Stepwise mutation of a nanobody against a Photobacterium protein

The target was a putative Se/S carrier protein-like domain-containing protein from Photobacterium, possibly a single domain of it.

Target sequence: MEDSVTYIITFNSSHQALKAESKLKKAALLPKLISSPRAISSKCGFCIALEKCDWPNMTDTLKQLNVEYTHLYTRKLLNGVKHYDQQD

Starting nanobody, numbered sequentially along the chain: QVQLVESGGGLVQAGGSLRLSCAASGSISSFKLSGWYRQAPGKERELVAAILSDGDTNYADSVKGRFTISRDNAKNTVYLQMNSLKPEDTAVYYCNFGRVVYGPPTYRIDRYWGKGTPVTVSS

The two are predicted to dock like this:
């Protein structure tokens, strides 16, 4: 039940973020364009969140979709506090 | 549920060509993700080529200009045309189909893999 995670994808530019959003939507994923969290250093003010994913290999999926991005994080809520772990 | 059968692999001399086929036992219309991966002995599996259901393609840098992926939904088949083969292309090639399945509160990708077809490129 609790295998789902939230992925946060970062970008170098808003253009890159919008292209990524379009490609993810084409694949029937549910990207949410969000303001970059303060805990994540990003050159772009926007990130993409993929909420509640039950996915074992997101890096491979992003390659398959030809999504250009800077970094991939997972976000977990531990005792009411958000924790971000860089995956790449 | 869906079974995938790769064919077309084998032994070929450098500079030669092979055409791989991946036939699905059922309709692939629900699968937006498809592609070919390869794995050489002692190496990690790597993406070779991907094709989305709308025809968009992506290739590994090492195969661009030499390999072409295509998809035929009517035949439930994905193809990989491999030209100008090099010894470093030697690997087992696997096809893959993927689709997003929504099961609130989460979602997942269903992935189906073939058993693999070996390709050996001799110098």
């Amino acid at each position: 039940m609790e295998d789902s995670v939230t992925y946060i994808i970062t970008f170098n530019s808003s253009h890159q973020a919008l292209k990524a959003e379009s490609k993810l939507k084409k694949a029937a994923l549910l990207p949410k364009l969000i303001s970059s969290p303060r805990a994540i250093s990003s050159k772009c003010g926007f990130c993409i969140a993929l909420e509640k994913c039950d996915w074992p290999n997101m890096t491979d999926t992003l390659k398959q979709l030809n999504v250009e991005y800077t970094h991939l994080y997972t976000r977990k809520l531990l005792n009411g506090v958000k924790h971000y772990d860089q995956q790449d | 549920q869906v079974q995938l059968v790769e064919s077309g692999g084998g032994l070929v001399q450098a500079g030669g060509s092979l055409r791989l086929s991946c036939a699905a036992s059922g309709s692939i219309s629900s699968f937006k993700l498809s592609g070919w991966y390869r794995q050489a002995p002692g190496k990690e599996r790597e993406l070779v080529a991907a094709i989305l259901s709308d025809g968009d393609t992506n290739y590994a840098d090492s195969v661009k200009g030499r390999f072409t992926i295509s998809r035929d939904n009517a035949k439930n088949t994905v193809y990989l045309q491999m030209n100008s083969l090099k010894p470093e292309d030697t690997a087992v090639y696997y096809c893959n189909f993927g689709r997003v399945v929504y099961g609130p509160p989460t979602y997942r990708i269903d992935r189906y893999w073939g058993k693999g077809t070996p390709v050996t490129v001799s110098s």

All structures and effects on binding described here were computed predictions, and none was measured.

Step 1 combined L33V in CDR1 with N96L in CDR3, using the starting nanobody as the template. L33 had rested against target L65, while N96 only grazed target Q64. The predicted effect was strongly negative. No reliable binding pose emerged, and the loss could not be assigned to either mutation alone.

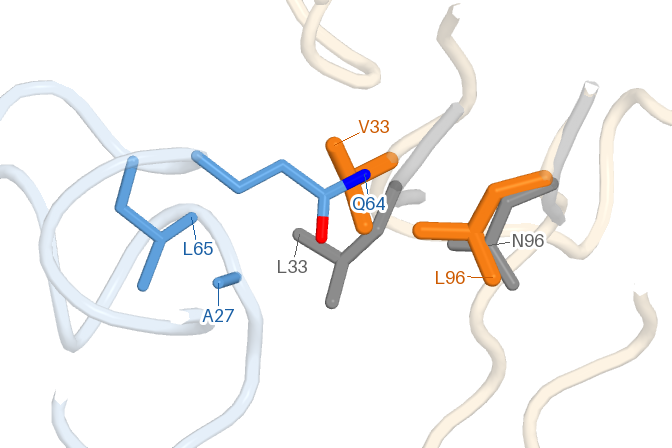
L33V/N96L overlaid on the template's pose near target A27, Q64 and L65, with old side chains gray, new ones orange and target residues blue. Only one of the repeated predictions is pictured each time, with dashes for its possible hydrogen bonds; the text counts only contacts that most of the models share.

Step 2 introduced A50I/Y107Q. A50 in CDR2 had touched target Q64, and Y107 in CDR3 had packed against target L29 and C53 while pairing its backbone with target K52. The modelled interface deteriorated sharply. Placement became uncertain, perhaps because isoleucine crowded the site or glutamine could not replace the ring.

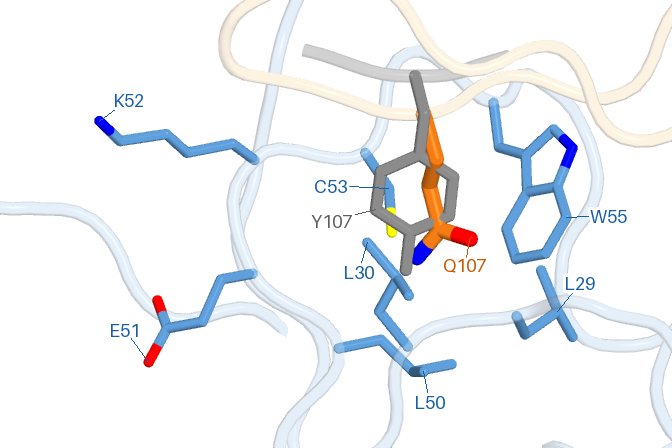
Y107Q overlaid on the template's pose near target L29, K52 and C53.

Step 3, Y102R, replaced a CDR3 tyrosine that lay against target L30 and hydrogen-bonded to the backbone of target A28. Predicted binding was essentially unchanged, and the template was kept. Arginine reproduced both contacts, presumably because it also offers a nonpolar stem and a hydrogen-bond donor.

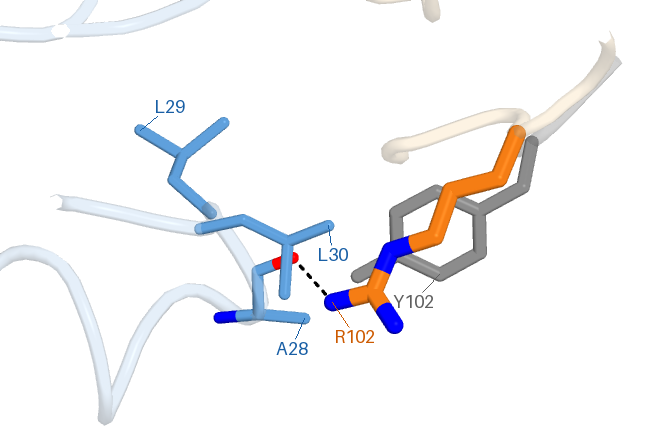
Y102R beside target A28, L29 and L30.

In step 4, I109V shortened a CDR3 residue that had contacted target T61. The predicted effect was neutral, so the mutation was not retained. Valine touched target W55 instead, apparently trading one modest contact for another.

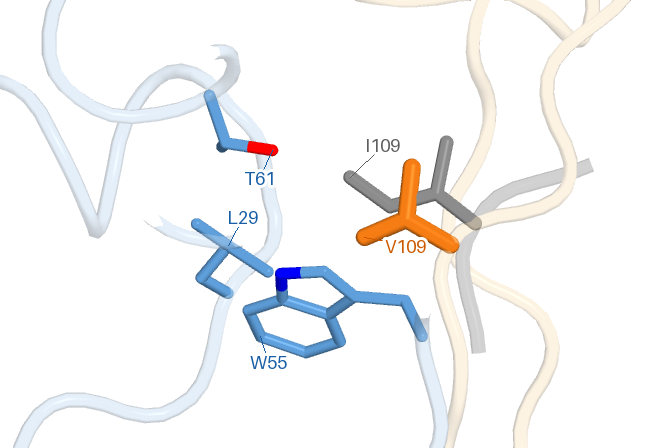
I109V beside target L29, W55 and T61.

Step 5 paired S34L, at a CDR1 serine that scarcely reached target Q64, with I109Y, at the isoleucine against target T61. By the model, this variant was less likely to bind. It had no dependable pose, and either larger side chain might have been difficult to accommodate.

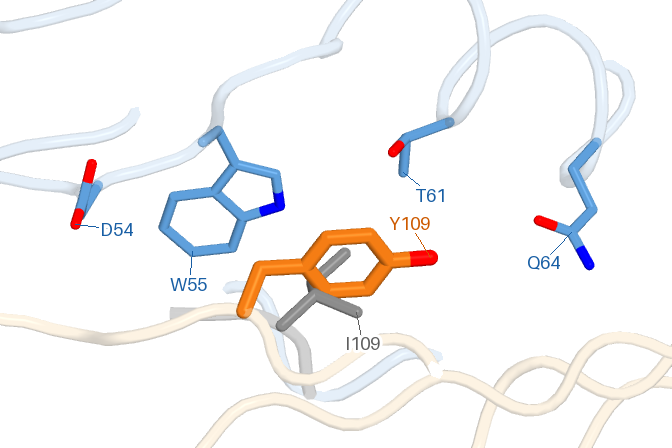
I109Y near target D54, W55, T61 and Q64.

Step 6 tested Y102F/R108W in CDR3. Y102 had engaged target L30 and the target A28 backbone, and R108 had lain against target D54. The predicted effect was negative, and the complex could not be placed with confidence. Phenylalanine lacked the donor shared by tyrosine and arginine, while tryptophan removed a positive charge beside an acidic residue. Either could have mattered.

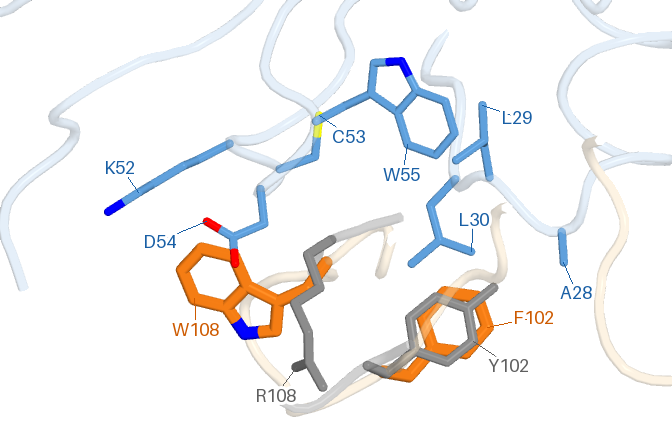
Y102F/R108W near target A28, L30 and D54.

Step 7, P105Y, replaced a CDR3 proline in marginal contact with target K52. The modelled interface improved, and this variant became the template. Tyrosine made equally little contact, so the residue's own contacts did not explain the gain. Removing a proline may have let the loop settle differently.

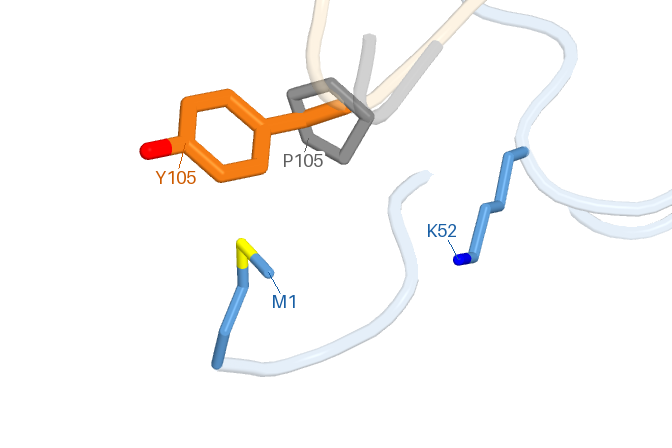
P105Y with target M1 and K52.

Step 8 made L33F/D54E. Binder L33 had touched target L65, and binder D54 in CDR2 had formed a salt bridge with target K26. The variant was predicted to bind more weakly. F33 reached target A27, T61, Q64 and L65, but E54 lost the salt bridge and binder K32 left target A27. The wider contact evidently did not compensate, although the two mutations were not separated.

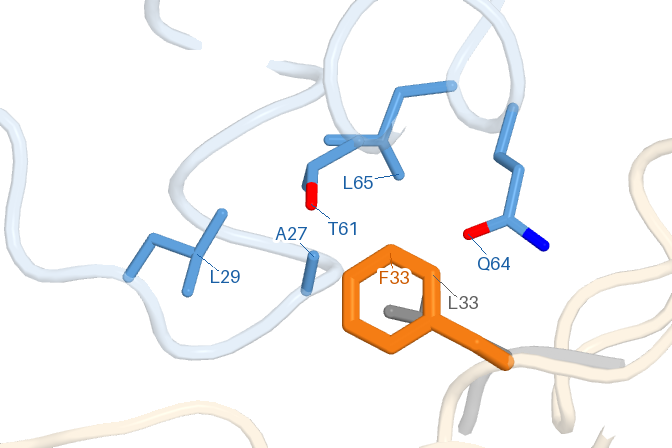
L33F among target A27, T61, Q64 and L65.

Step 9 introduced V100F/Y107S in CDR3. V100 had contacted target A28 and L29. In this template, Y107 covered target L29, L30, K52 and C53 and made backbone hydrogen bonds with target K52 and D54. The modelled interface deteriorated. F100 met target L29, W55 and T61, while S107 kept the backbone pairing and added hydrogen bonds to target K52 and W55. However, the ring's packing disappeared, binder Y37 lost target D60, and binder Y102 lost target L30. The new polar contacts were probably a poor exchange for these losses.

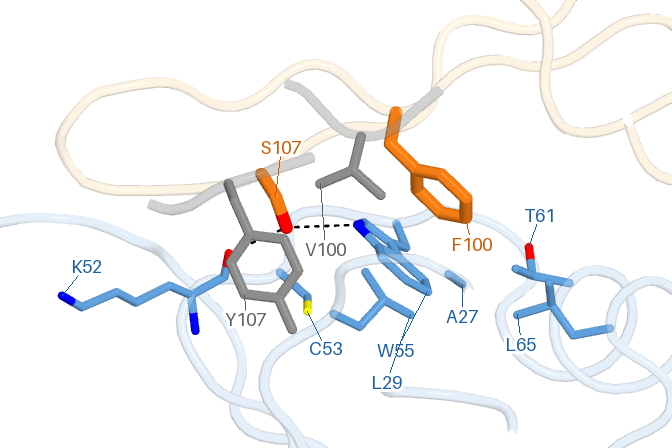
V100F/Y107S near target L29, K52, W55 and T61.

In step 10, Y107F removed only the hydroxyl from the ring lying across target L29, L30, K52 and C53. The predicted effect was negative. Backbone pairing survived, but the side chain no longer packed against target L30 or K52, and binder V100 lost target A28. The hydroxyl therefore seemed to help seat the ring and the surrounding loop.

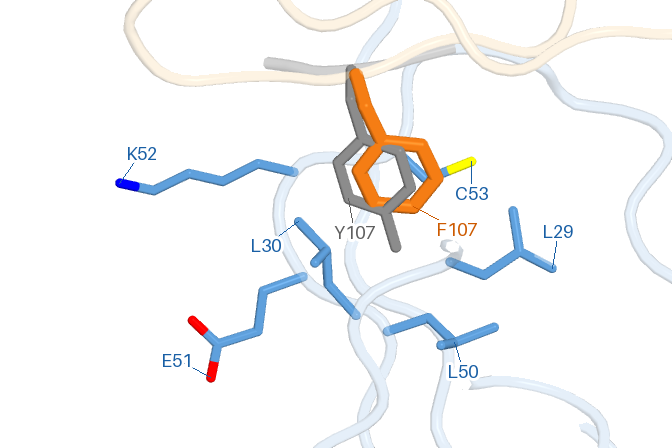
Y107F beside target L29, L30, K52 and C53.

Step 11, L52W, enlarged a CDR2 leucine that rested on target L65. By the model, binding became far less likely. No credible pose was found, suggesting that the indole was too bulky for this spot on the target helix.

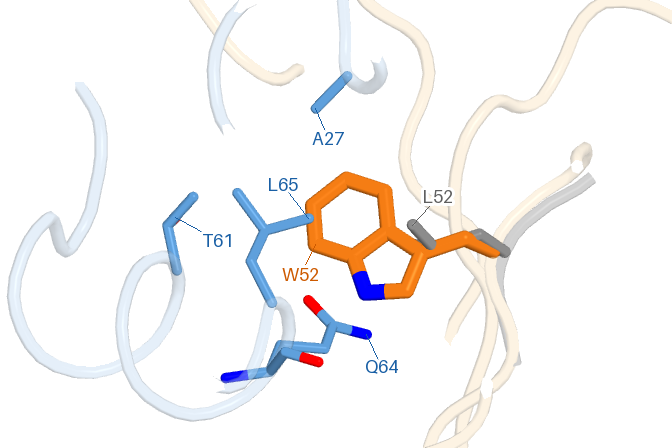
L52W overlaid on the template's pose near target A27, Q64 and L65.

Step 12 combined L33N, at the leucine against target L65, with Y107F, at the tyrosine spanning target L29, L30, K52 and C53. The modelled interface deteriorated severely, leaving no settled pose. Because Y107F alone had cost less, a polar amide facing the target's leucine probably added to the damage.

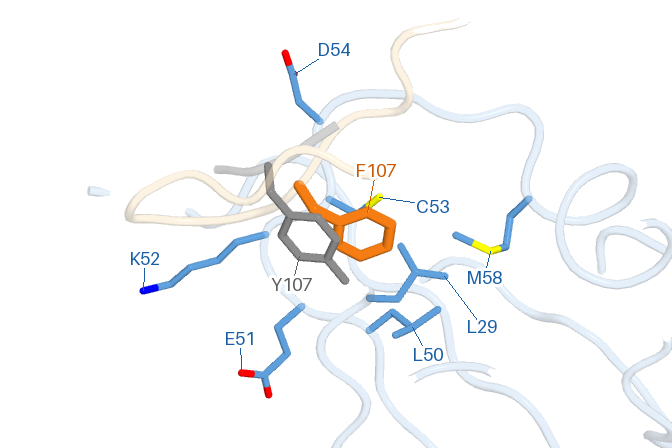
Y107F overlaid on the template's pose near target L29, K52 and C53.

Step 13 was I109Q, at an isoleucine that now touched target L29 and T61. The variant was predicted to bind much more tightly and became the template. Q109 hydrogen-bonded to target T61, packed against target W55 and paired its backbone with target D54. Binder Y37 gained a hydrogen bond to target Q64 and binder L33 reached target A27. Binder V100 shifted from target L29 to W55, and binder R111 lost its bonds to target T61 and Q64. Glutamine likely suited the site because it could both lie against the tryptophan and bond to the threonine, which neither isoleucine nor valine could do.

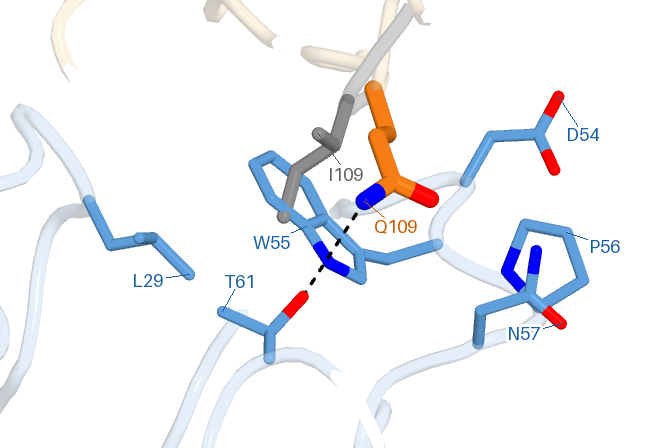
I109Q beside target D54, W55 and T61.

In step 14, K32F replaced a CDR1 lysine that contacted target A27. The predicted effect was negative. F32 touched target K26, A27 and L65, but binder D56 lost its salt bridge to target K26, binder L33 moved from target A27 toward Q64, and binder Y107 lost a hydrogen bond to the target L30 backbone. The ring may have disturbed more than it contributed.

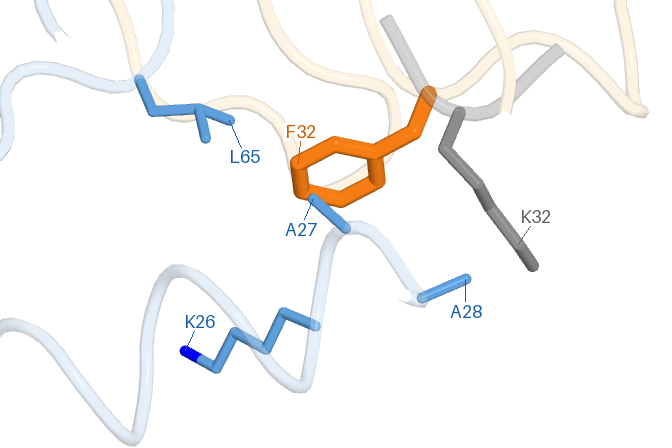
K32F beside target K26, A27 and L65.

Step 15, V100D, changed the valine lying against target A28 and W55. The variant was much less likely to bind, by the model. It lacked a well-defined pose, plausibly because a carboxylate is costly to bury against nonpolar side chains.

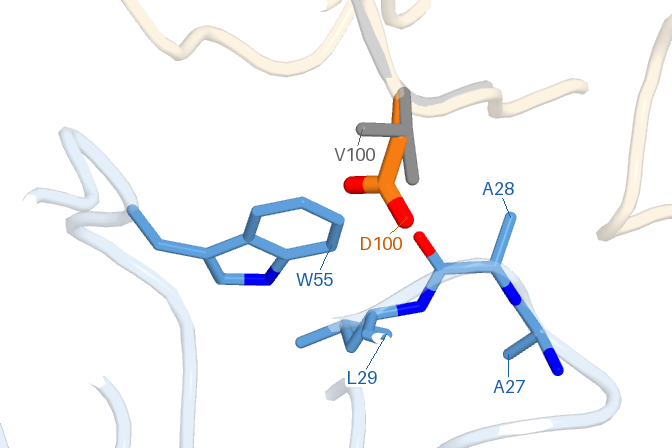
V100D overlaid on the template's pose near target A28, L29 and W55.

Step 16 tested A50Y/Q109F. A50 had touched target Q64, and Q109 had engaged target D54, W55 and T61. The predicted effect was strongly negative, with no trustworthy pose. Phenylalanine could not retain the hydrogen bond to target T61, and tyrosine may not have fitted in place of alanine. Their contributions remained unresolved.

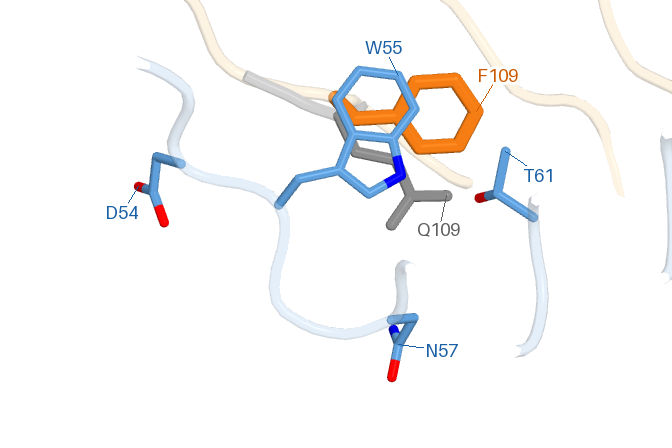
Q109F overlaid on the template's pose near target D54, W55 and T61.

Step 17, L52F, returned to the leucine against target L65. Weaker binding was predicted. F52 kept that contact and added target K26, while binder L33 shifted from target A27 to Q64. These contacts did not clearly explain the decline, but together with L52W it suggested that aromatic rings fitted less well than leucine.

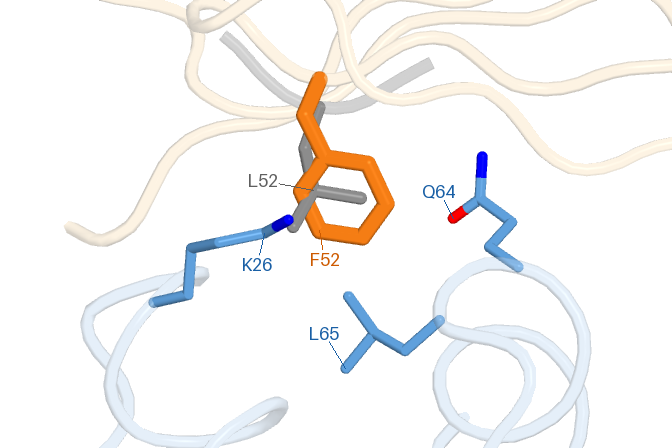
L52F beside target K26, Q64 and L65.

Step 18 introduced N96E/D110E in CDR3. N96 had only brushed target Q64, and D110 had made no consistent target contact. The modelled interface improved, and both mutations entered the template. E96 hydrogen-bonded to target Q64, while E110 still made no steady contact. Binder L52 gained target K26 and A27, binder L33 moved from target A27 to Q64, and binder D56 lost its salt bridge. The longer reach of E96 was a plausible cause, although an indirect effect of E110 could not be excluded.

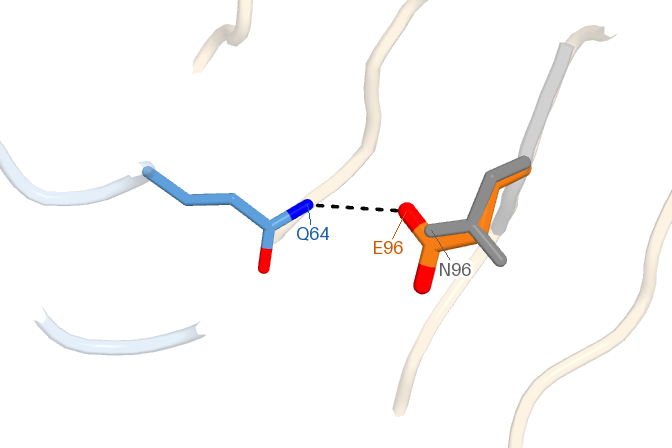
N96E beside target Q64.

Step 19, L33E, altered the leucine now packed against target Q64 and L65. The variant was predicted to bind far more weakly. Its position on the target was uncertain, probably because a charge had been placed in a hydrophobic contact.

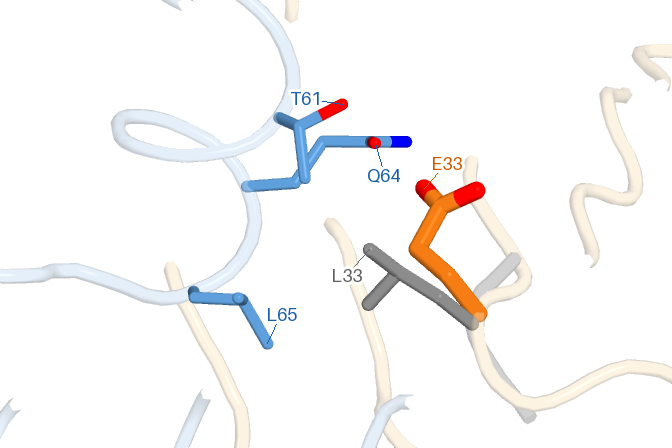
L33E overlaid on the template's pose near target T61, Q64 and L65.

The best design was the step 18 template, carrying N96E/P105Y/I109Q/D110E. Its interface was modelled with confidence, and it was predicted to bind much more tightly than the starting nanobody.

Final sequence: QVQLVESGGGLVQAGGSLRLSCAASGSISSFKLSGWYRQAPGKERELVAAILSDGDTNYADSVKGRFTISRDNAKNTVYLQMNSLKPEDTAVYYCEFGRVVYGPYTYRQERYWGKGTPVTVSS

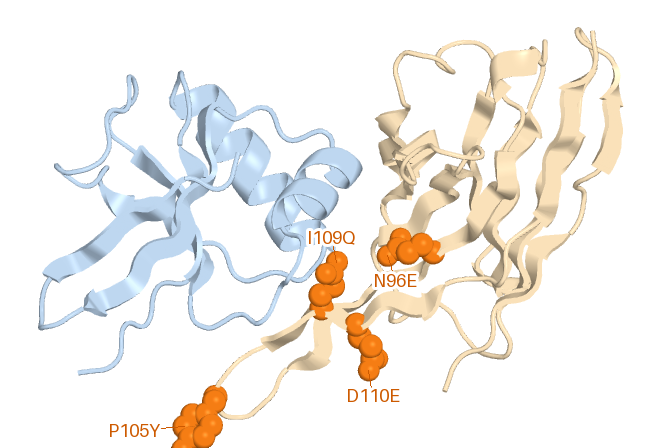
The final complex, with the target pale blue, the binder pale orange and side chains that differ from the start shown as orange spheres.

Overall, the predictions favored compact aliphatic side chains on the target's nonpolar surface: binder L33 and L52 against target L65, and binder V100 against target A28 and W55. They favored hydrogen-bonding partners along the helix bearing target T61 and Q64, most clearly binder Q109, with support from binder Y37 and probably E96. Binder Y107 was preferred with its hydroxyl intact, covering target L29, L30 and C53 and pairing its backbone with target K52 and D54. At binder position 102, either tyrosine or arginine served as a donor to the target A28 backbone, and tyrosine was preferred over proline at position 105. Salt bridges from binder D54 to target K26 and binder R111 to target D60 completed the final interface.

The predictions disfavored acidic residues at binder positions 33 and 100, and aromatic rings at 32 and 52. Enlarging binder A50 also appeared unfavorable, though it was only tested alongside other mutations. Larger side chains that touched more of the target did not, on that basis alone, improve predicted binding.